Q: The target is the bacterial REDY-like protein HapK: MKERTLIVLFNLKDGVSEKDYEKWAKEVDIPIAGSLKSVRDFKLYRTEGIFGSDAVPPYQYIEVLDISDFDSLPNDIASEPKMNDVANKFQSLADSPIFLVTERFAG

The starting minibinder is: SLKAEIARKKGIYKLAVAQYKEIVKGLEAKVKKLREDGELDDAAKLAKILNWFKGVLKDTKQALKEVLEVEAAVAQ

Modelled complex:
């Protein structure tokens, strides 16, 4: 079992409503993607700013997925028919997301 | 400022393109290995993920092209 934390960083595409994205994420993305066998937890964060600065943060949203077996994740995604629409919807809303695969080394 | 926003988007898109190229390369190798091993159902499932990343790579390359065009226009 290869435990990993998948961190996804992104902005919404121009013209995409934060309210609409957040509603879809809560009602569709988290329930479906969070139900995958290898996904133990799926949390979503909205960036409020850079610590100590008024500068625009580089990414508006952060996904944090606790993956119990990273080697199984692609198959779990591919085996859930509802994930096709979820992935396509996410692609339509998110502006070139970054996917970081991390291993918790402390804490 | 417009120049700051252009620079920010350009950095984001360049990073994303570089990452997607590596993801696609890795997935292509894994799909090929699965096919060679006769694991055709698993290969097909992984190919769906591969195709999704190929799509976002294409979109991000286009977004980067557009940002570079705006940057060039502002510099004129």
């Amino acid at each position: 079992m290869k435990e990993r934390t998948l961190i996804v960083l992104f902005n919404l595409k121009d013209g995409v409503s934060e309210k609409d994205y957040e509603k879809w994420a809560k009602e569709v993305d988290i329930p479906i993607a969070g139900s995958l066998k290898s996904v133990r937890d799926f949390k979503l964060y909205r960036t409020e700013g850079i610590f100590g600065s008024d500068a625009v943060p580089p990414y508006q949203y952060i996904e944090v997925l606790d993956i119990s077996d990273f080697d199984s994740l692609p198959n779990d995604i591919a085996s859930e028919p509802k994930m096709n629409d979820v992935a396509n919807k996410f692609q339509s809303l998110a502006d070139s997301p970054i996917f970081l695969v991390t291993e918790r080394f402390a804490g | 400022s417009l120049k700051a926003e252009i620079a920010r988007k350009k950095g984001i898109y360049k990073l994303a393109v570089a990452q997607y190229k590596e993801i696609v390369k890795g997935l292509e190798a894994k799909v090929k290995k699965l096919r060679e091993d006769g694991e055709l159902d698993d290969a097909a499932k992984l190919a769906k993920i591969l195709n999704w990343f190929k799509g976002v790579l294409k979109d991000t390359k286009q977004a980067l092209k557009e940002v570079l065009e705006v940057e060039a226009a502002v510099a004129q």

A: All structures and effects on binding here are computed predictions, not measurements.

Q: True or false: A16→V, in the binder's first helix, loosens binding.

A: True, predicted binding is far weaker. A16 only grazes target S96 and I98, and with valine no reliable bound arrangement emerges. There is probably too little room for a branched side chain.

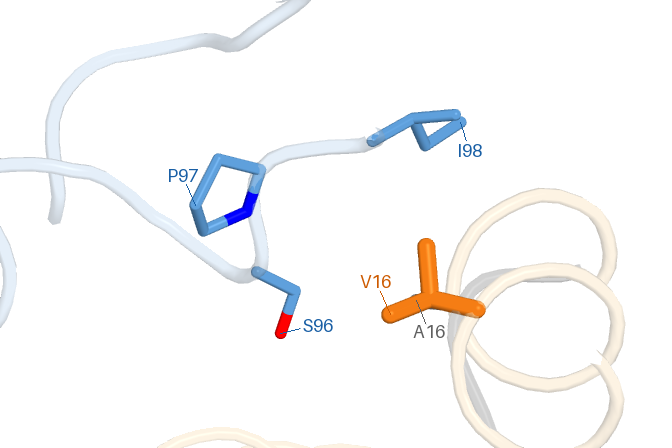
A16→V beside target S96, P97 and I98, with the old side chain gray, the new one orange and target residues blue. The close-ups each come from a single predicted structure, whose polar contacts are dashed; a bond that most other predictions lack is treated as absent in the text.

Q: Should A16→W be avoided?

A: Yes, predicted binding drops sharply. Again the binder cannot be placed with confidence. Together with valine, the much larger tryptophan suggests that this position needs to stay small.

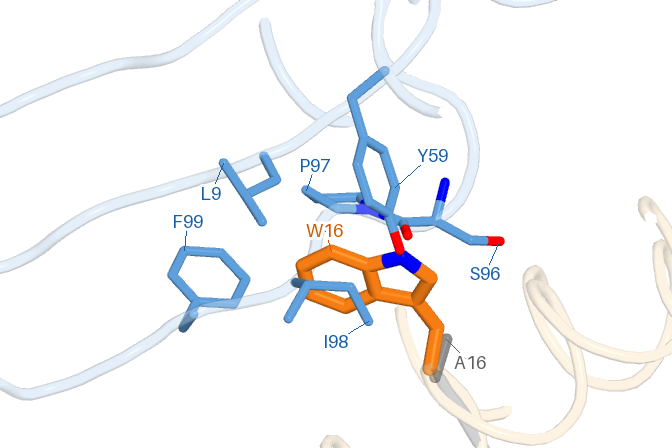
A16→W laid onto the earlier design's pose, near target residues including S96, I98 and F99.

Q: Could Q19→N, in the first helix, give a tighter hold?

A: Yes, the modelled hold is tighter, and this becomes the parent sequence. Both amides rest against target I98 and hydrogen-bond to the backbone of F99. Asparagine is one carbon shorter and may draw the helix closer: binder A16 now packs against target S96, and binder Y20 against target P97.

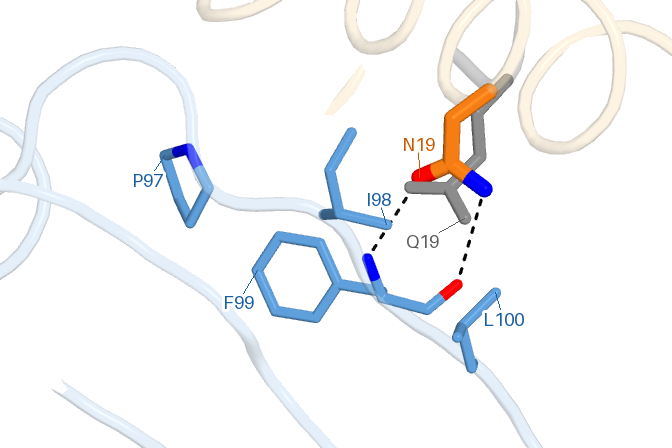
Q19→N beside target P97, I98, F99 and L100.

Q: True or false: F53→L, in the second helix, binds less tightly than the parent sequence.

A: True, by a wide predicted margin. F53 lies against target F99, while the leucine variant has no dependable pose. Leucine is also hydrophobic, so the aromatic ring's reach or flat face probably matters.

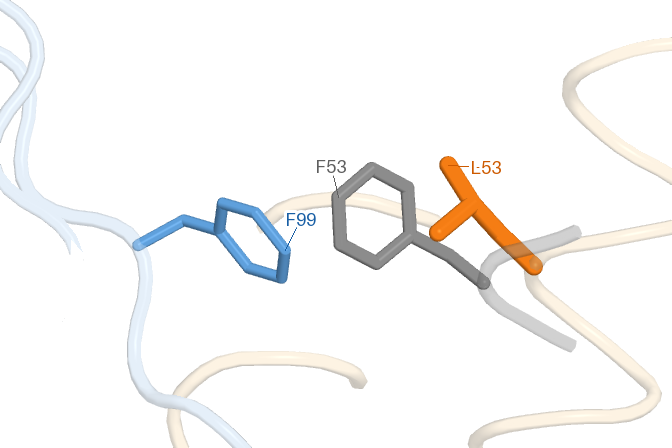
F53→L beside target F99.

Q: Should T60→N, in the second helix, be avoided?

A: Yes, computed binding falls steeply. Like threonine, asparagine touches and hydrogen-bonds to target S96, though binder Y20 loses its contact with that serine. So small a change in contacts does not explain the size of the drop.

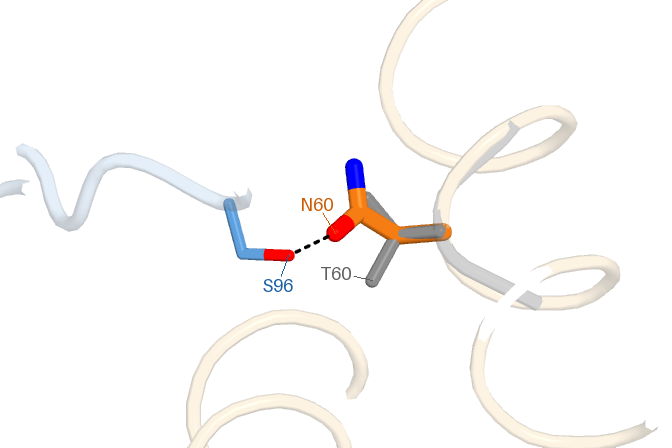
T60→N beside target S96.

Q: Could L15→R, in the first helix, strengthen the grip?

A: No, a looser grip is expected. Leucine's packing against target I98 gives way to a hydrogen bond with target Y59, which apparently does not repay the lost hydrophobic contact.

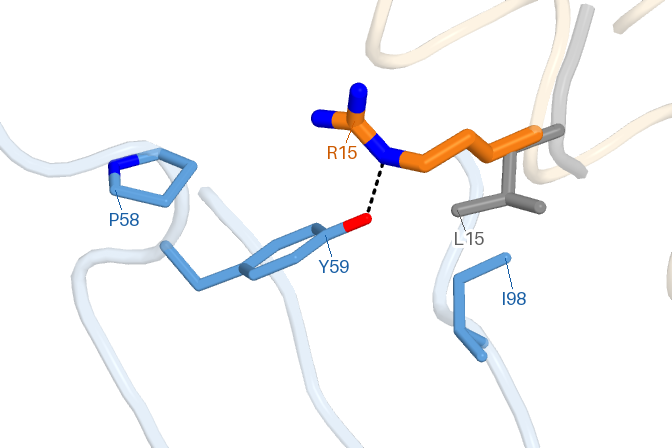
L15→R near target P58, Y59 and I98.

Q: True or false: Y13→E, in the first helix, weakens binding.

A: True, it is predicted to be weaker. Tyrosine hydrogen-bonds to target D95 and lies against D95 and S96. Glutamate bonds to S96 but brings a negative charge close to D95, probably repelling it. Binder Y20 and T60 also lose their contacts with target S96.

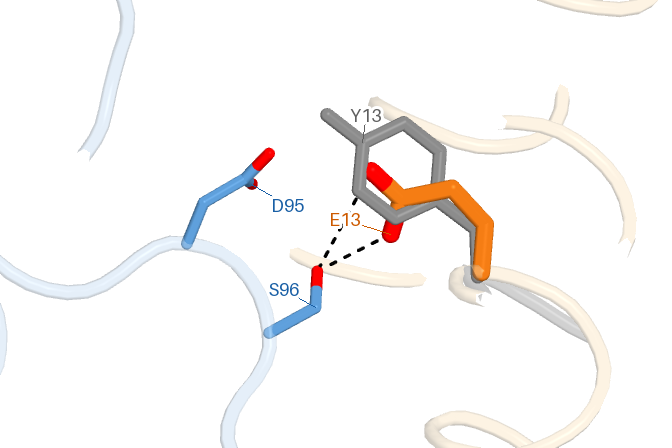
Y13→E beside target D95 and S96.

Q: Should L15→M be avoided?

A: Not necessarily, as it is neutral in the predictions. Methionine, another medium-sized hydrophobic residue, covers target I98 as leucine does. The parent sequence keeps L15.

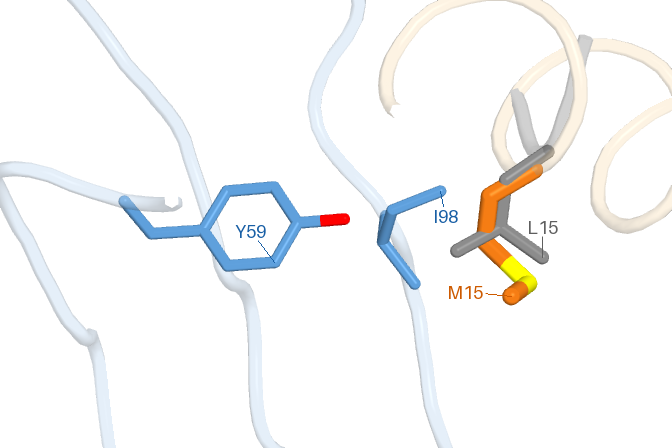
L15→M near target Y59 and I98.

Q: Could L15→Y give a tighter hold?

A: No, the modelled hold is looser. Tyrosine still meets target I98, but binder A16 loses its packing against target S96. The bulkier ring may prop the helix away from the surface.

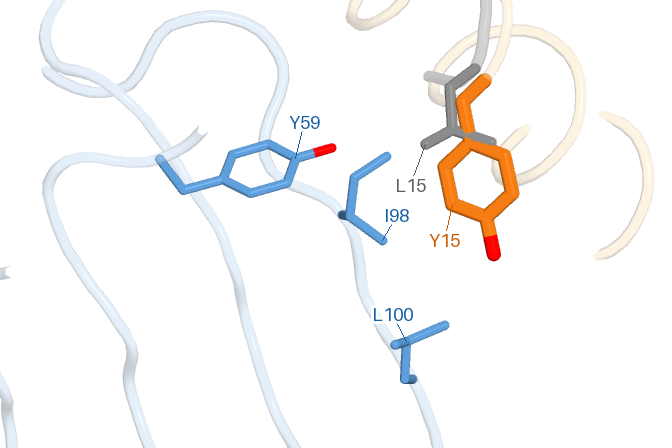
L15→Y near target Y59, I98 and L100.

Q: True or false: K45→L, in the second helix, binds less tightly than the parent sequence.

A: True, computed binding declines. The substitution removes a positive charge, but both side chains lean on N75 and A78 in a target helix, so the contacts leave the loss unexplained.

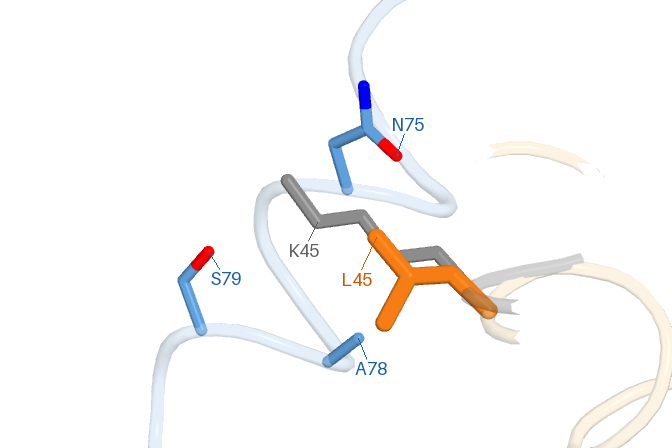
K45→L near target N75, A78 and S79.

Q: Should D59→Y, in the second helix, be avoided?

A: Not necessarily, since predicted binding is about the same. Aspartate hydrogen-bonds to target Q91, whereas tyrosine rests against target K13 and bonds to target D95. The trade seems even, and D59 stays.

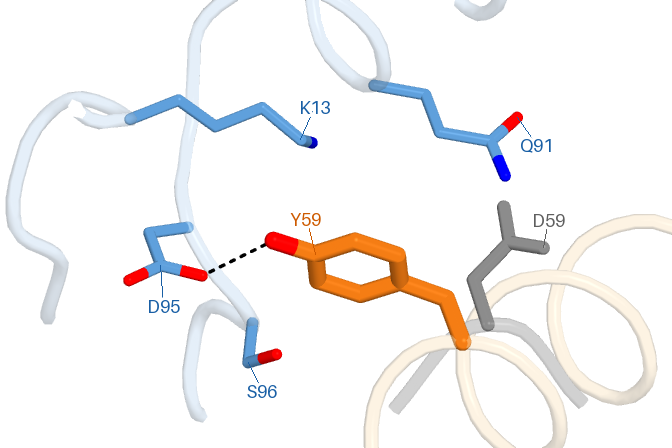
D59→Y among target K13, Q91, D95 and S96.

Q: Could W52→F, in the second helix, tighten the hold?

A: No, a far looser hold is expected. Tryptophan nestles among target A87, F90, Q91 and F99 and hydrogen-bonds to the backbone of A87. Phenylalanine, smaller and without a ring NH, keeps only the packing with A87 and Q91, and binder T60 stops packing against target S96. Both ring size and the hydrogen bond may matter.

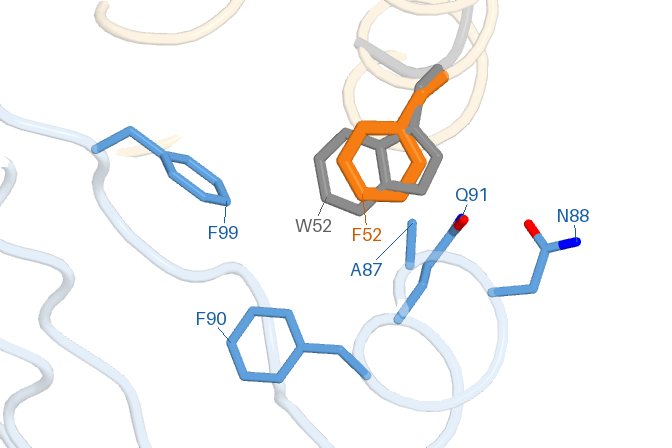
W52→F among target A87, N88, F90, Q91 and F99.

Q: True or false: T60→S weakens binding.

A: True, predicted binding drops. Serine keeps the hydrogen bond to target S96 but not the packing. Binder I12 gains contact with target P58, while binder Y20 and K45 lose target S96 and N75, respectively. Given the asparagine result, threonine's compact, branched shape seems to fit best.

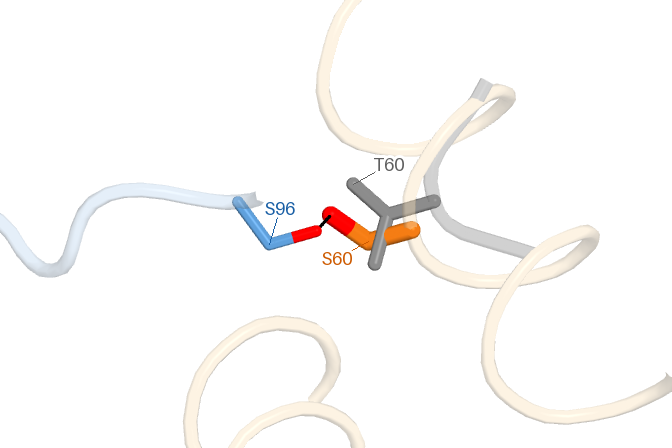
T60→S beside target S96.

Q: Should R8→Y, in the first helix, be avoided?

A: Yes, computed binding falls. In the parent sequence, arginine only brushes target N11 and P58. Tyrosine hydrogen-bonds to N11 and the backbone of P58 and packs against that proline, so the contacts do not account for the decline.

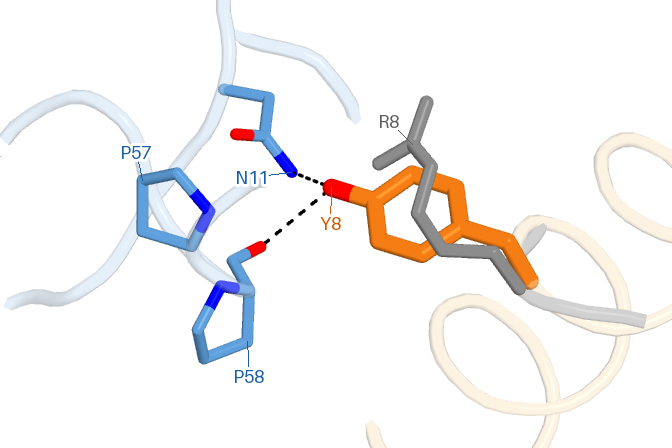
R8→Y near target N11, P57 and P58.

Q: Could W52→T give a firmer grip?

A: No, the predicted grip is far weaker, with no trustworthy placement of the binder. Threonine is presumably much too short to span target A87, F90, Q91 and F99 as tryptophan does.

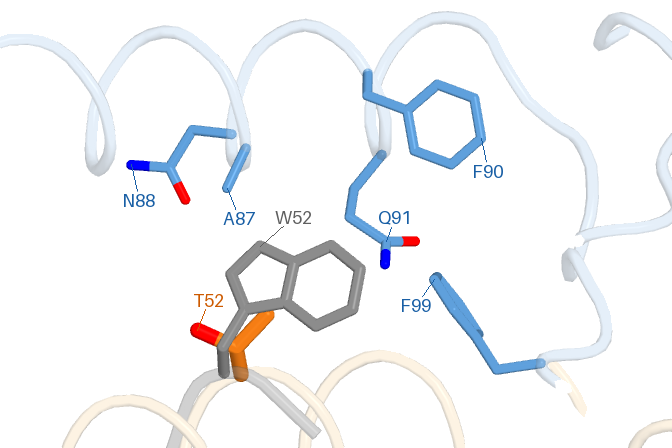
W52→T among target A87, N88, F90, Q91 and F99.

Q: True or false: Y13→K binds less tightly than the parent sequence.

A: False, it is predicted to bind more tightly, and it joins N19 in the parent sequence. Lysine replaces tyrosine's packing and hydrogen bond with a salt bridge to target D95, and binder I23 gains contact with target F99. Binder Y20 and T60 lose target S96, just as in the glutamate round, which points to charge as the likely difference.

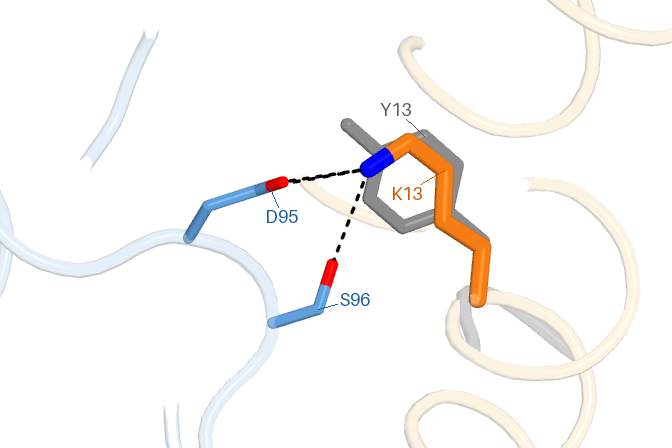
Y13→K beside target D95 and S96.

Q: Should Y20→Q, in the first helix, be avoided?

A: No, it greatly boosts predicted binding and is carried forward. Glutamine keeps the hydrogen bond to the backbone of target P97 but gives up tyrosine's packing against P97 and F99. In the second helix, the backbone of binder G55 now bonds to target Q91, binder V56 meets target P97, and binder D59 forms a salt bridge with target K13. Removing the ring may let that helix settle closer.

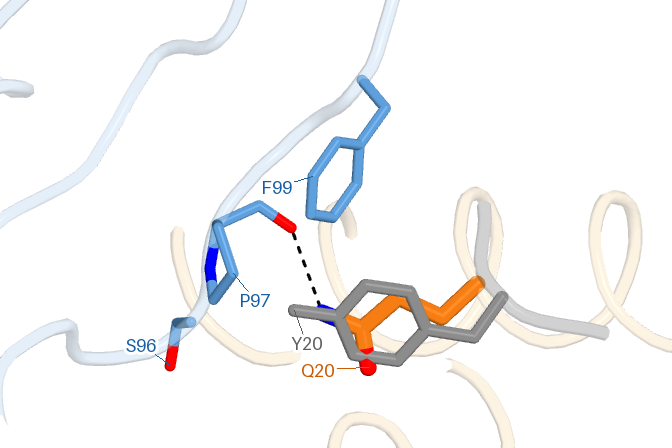
Y20→Q near target S96, P97 and F99.

Q: Which design ranks best overall?

A: The one combining Y13→K, Q19→N and Y20→Q, which is predicted to bind far better than the start and has a confidently modelled interface. Its sequence is: SLKAEIARKKGIKKLAVANQKEIVKGLEAKVKKLREDGELDDAAKLAKILNWFKGVLKDTKQALKEVLEVEAAVAQ

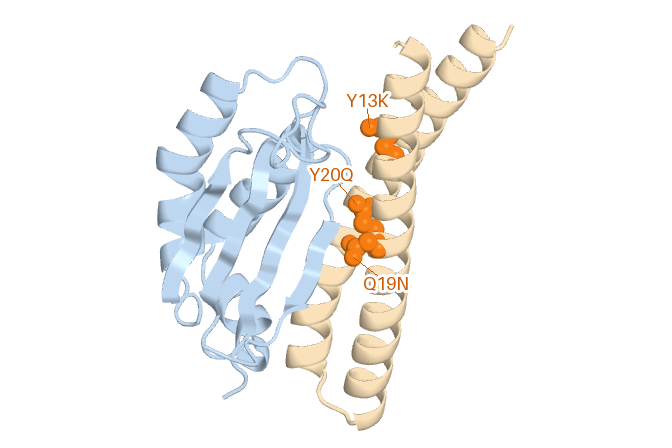
The final complex, with the target pale blue, the binder pale orange and the side chains that differ from the start as orange spheres.

Q: What does HapK want from a binder?

A: The predictions favor a hydrophobic core around target I98 and F99. Binder W52 spans F99 and the target helix carrying A87, F90 and Q91, while binder F53 adds a second ring against F99. Near target I98, they favor leucine or methionine at binder position 15 and a small alanine at 16.

Around that core, they favor binder N19 and Q20, whose amides bond to the target backbone, a positive lysine at 13 facing target D95, and threonine at 60 against target S96. Binder R8 and K45 outrank their replacements for unclear reasons, and position 59 accepts aspartate or tyrosine.

They disfavor added bulk at binder position 16, smaller side chains at 52 or 53, a negative charge at 13, arginine or tyrosine at 15, and asparagine or serine at 60. As tyrosine at 8 and 20 shows, a side chain that touches more of the target need not improve predicted binding.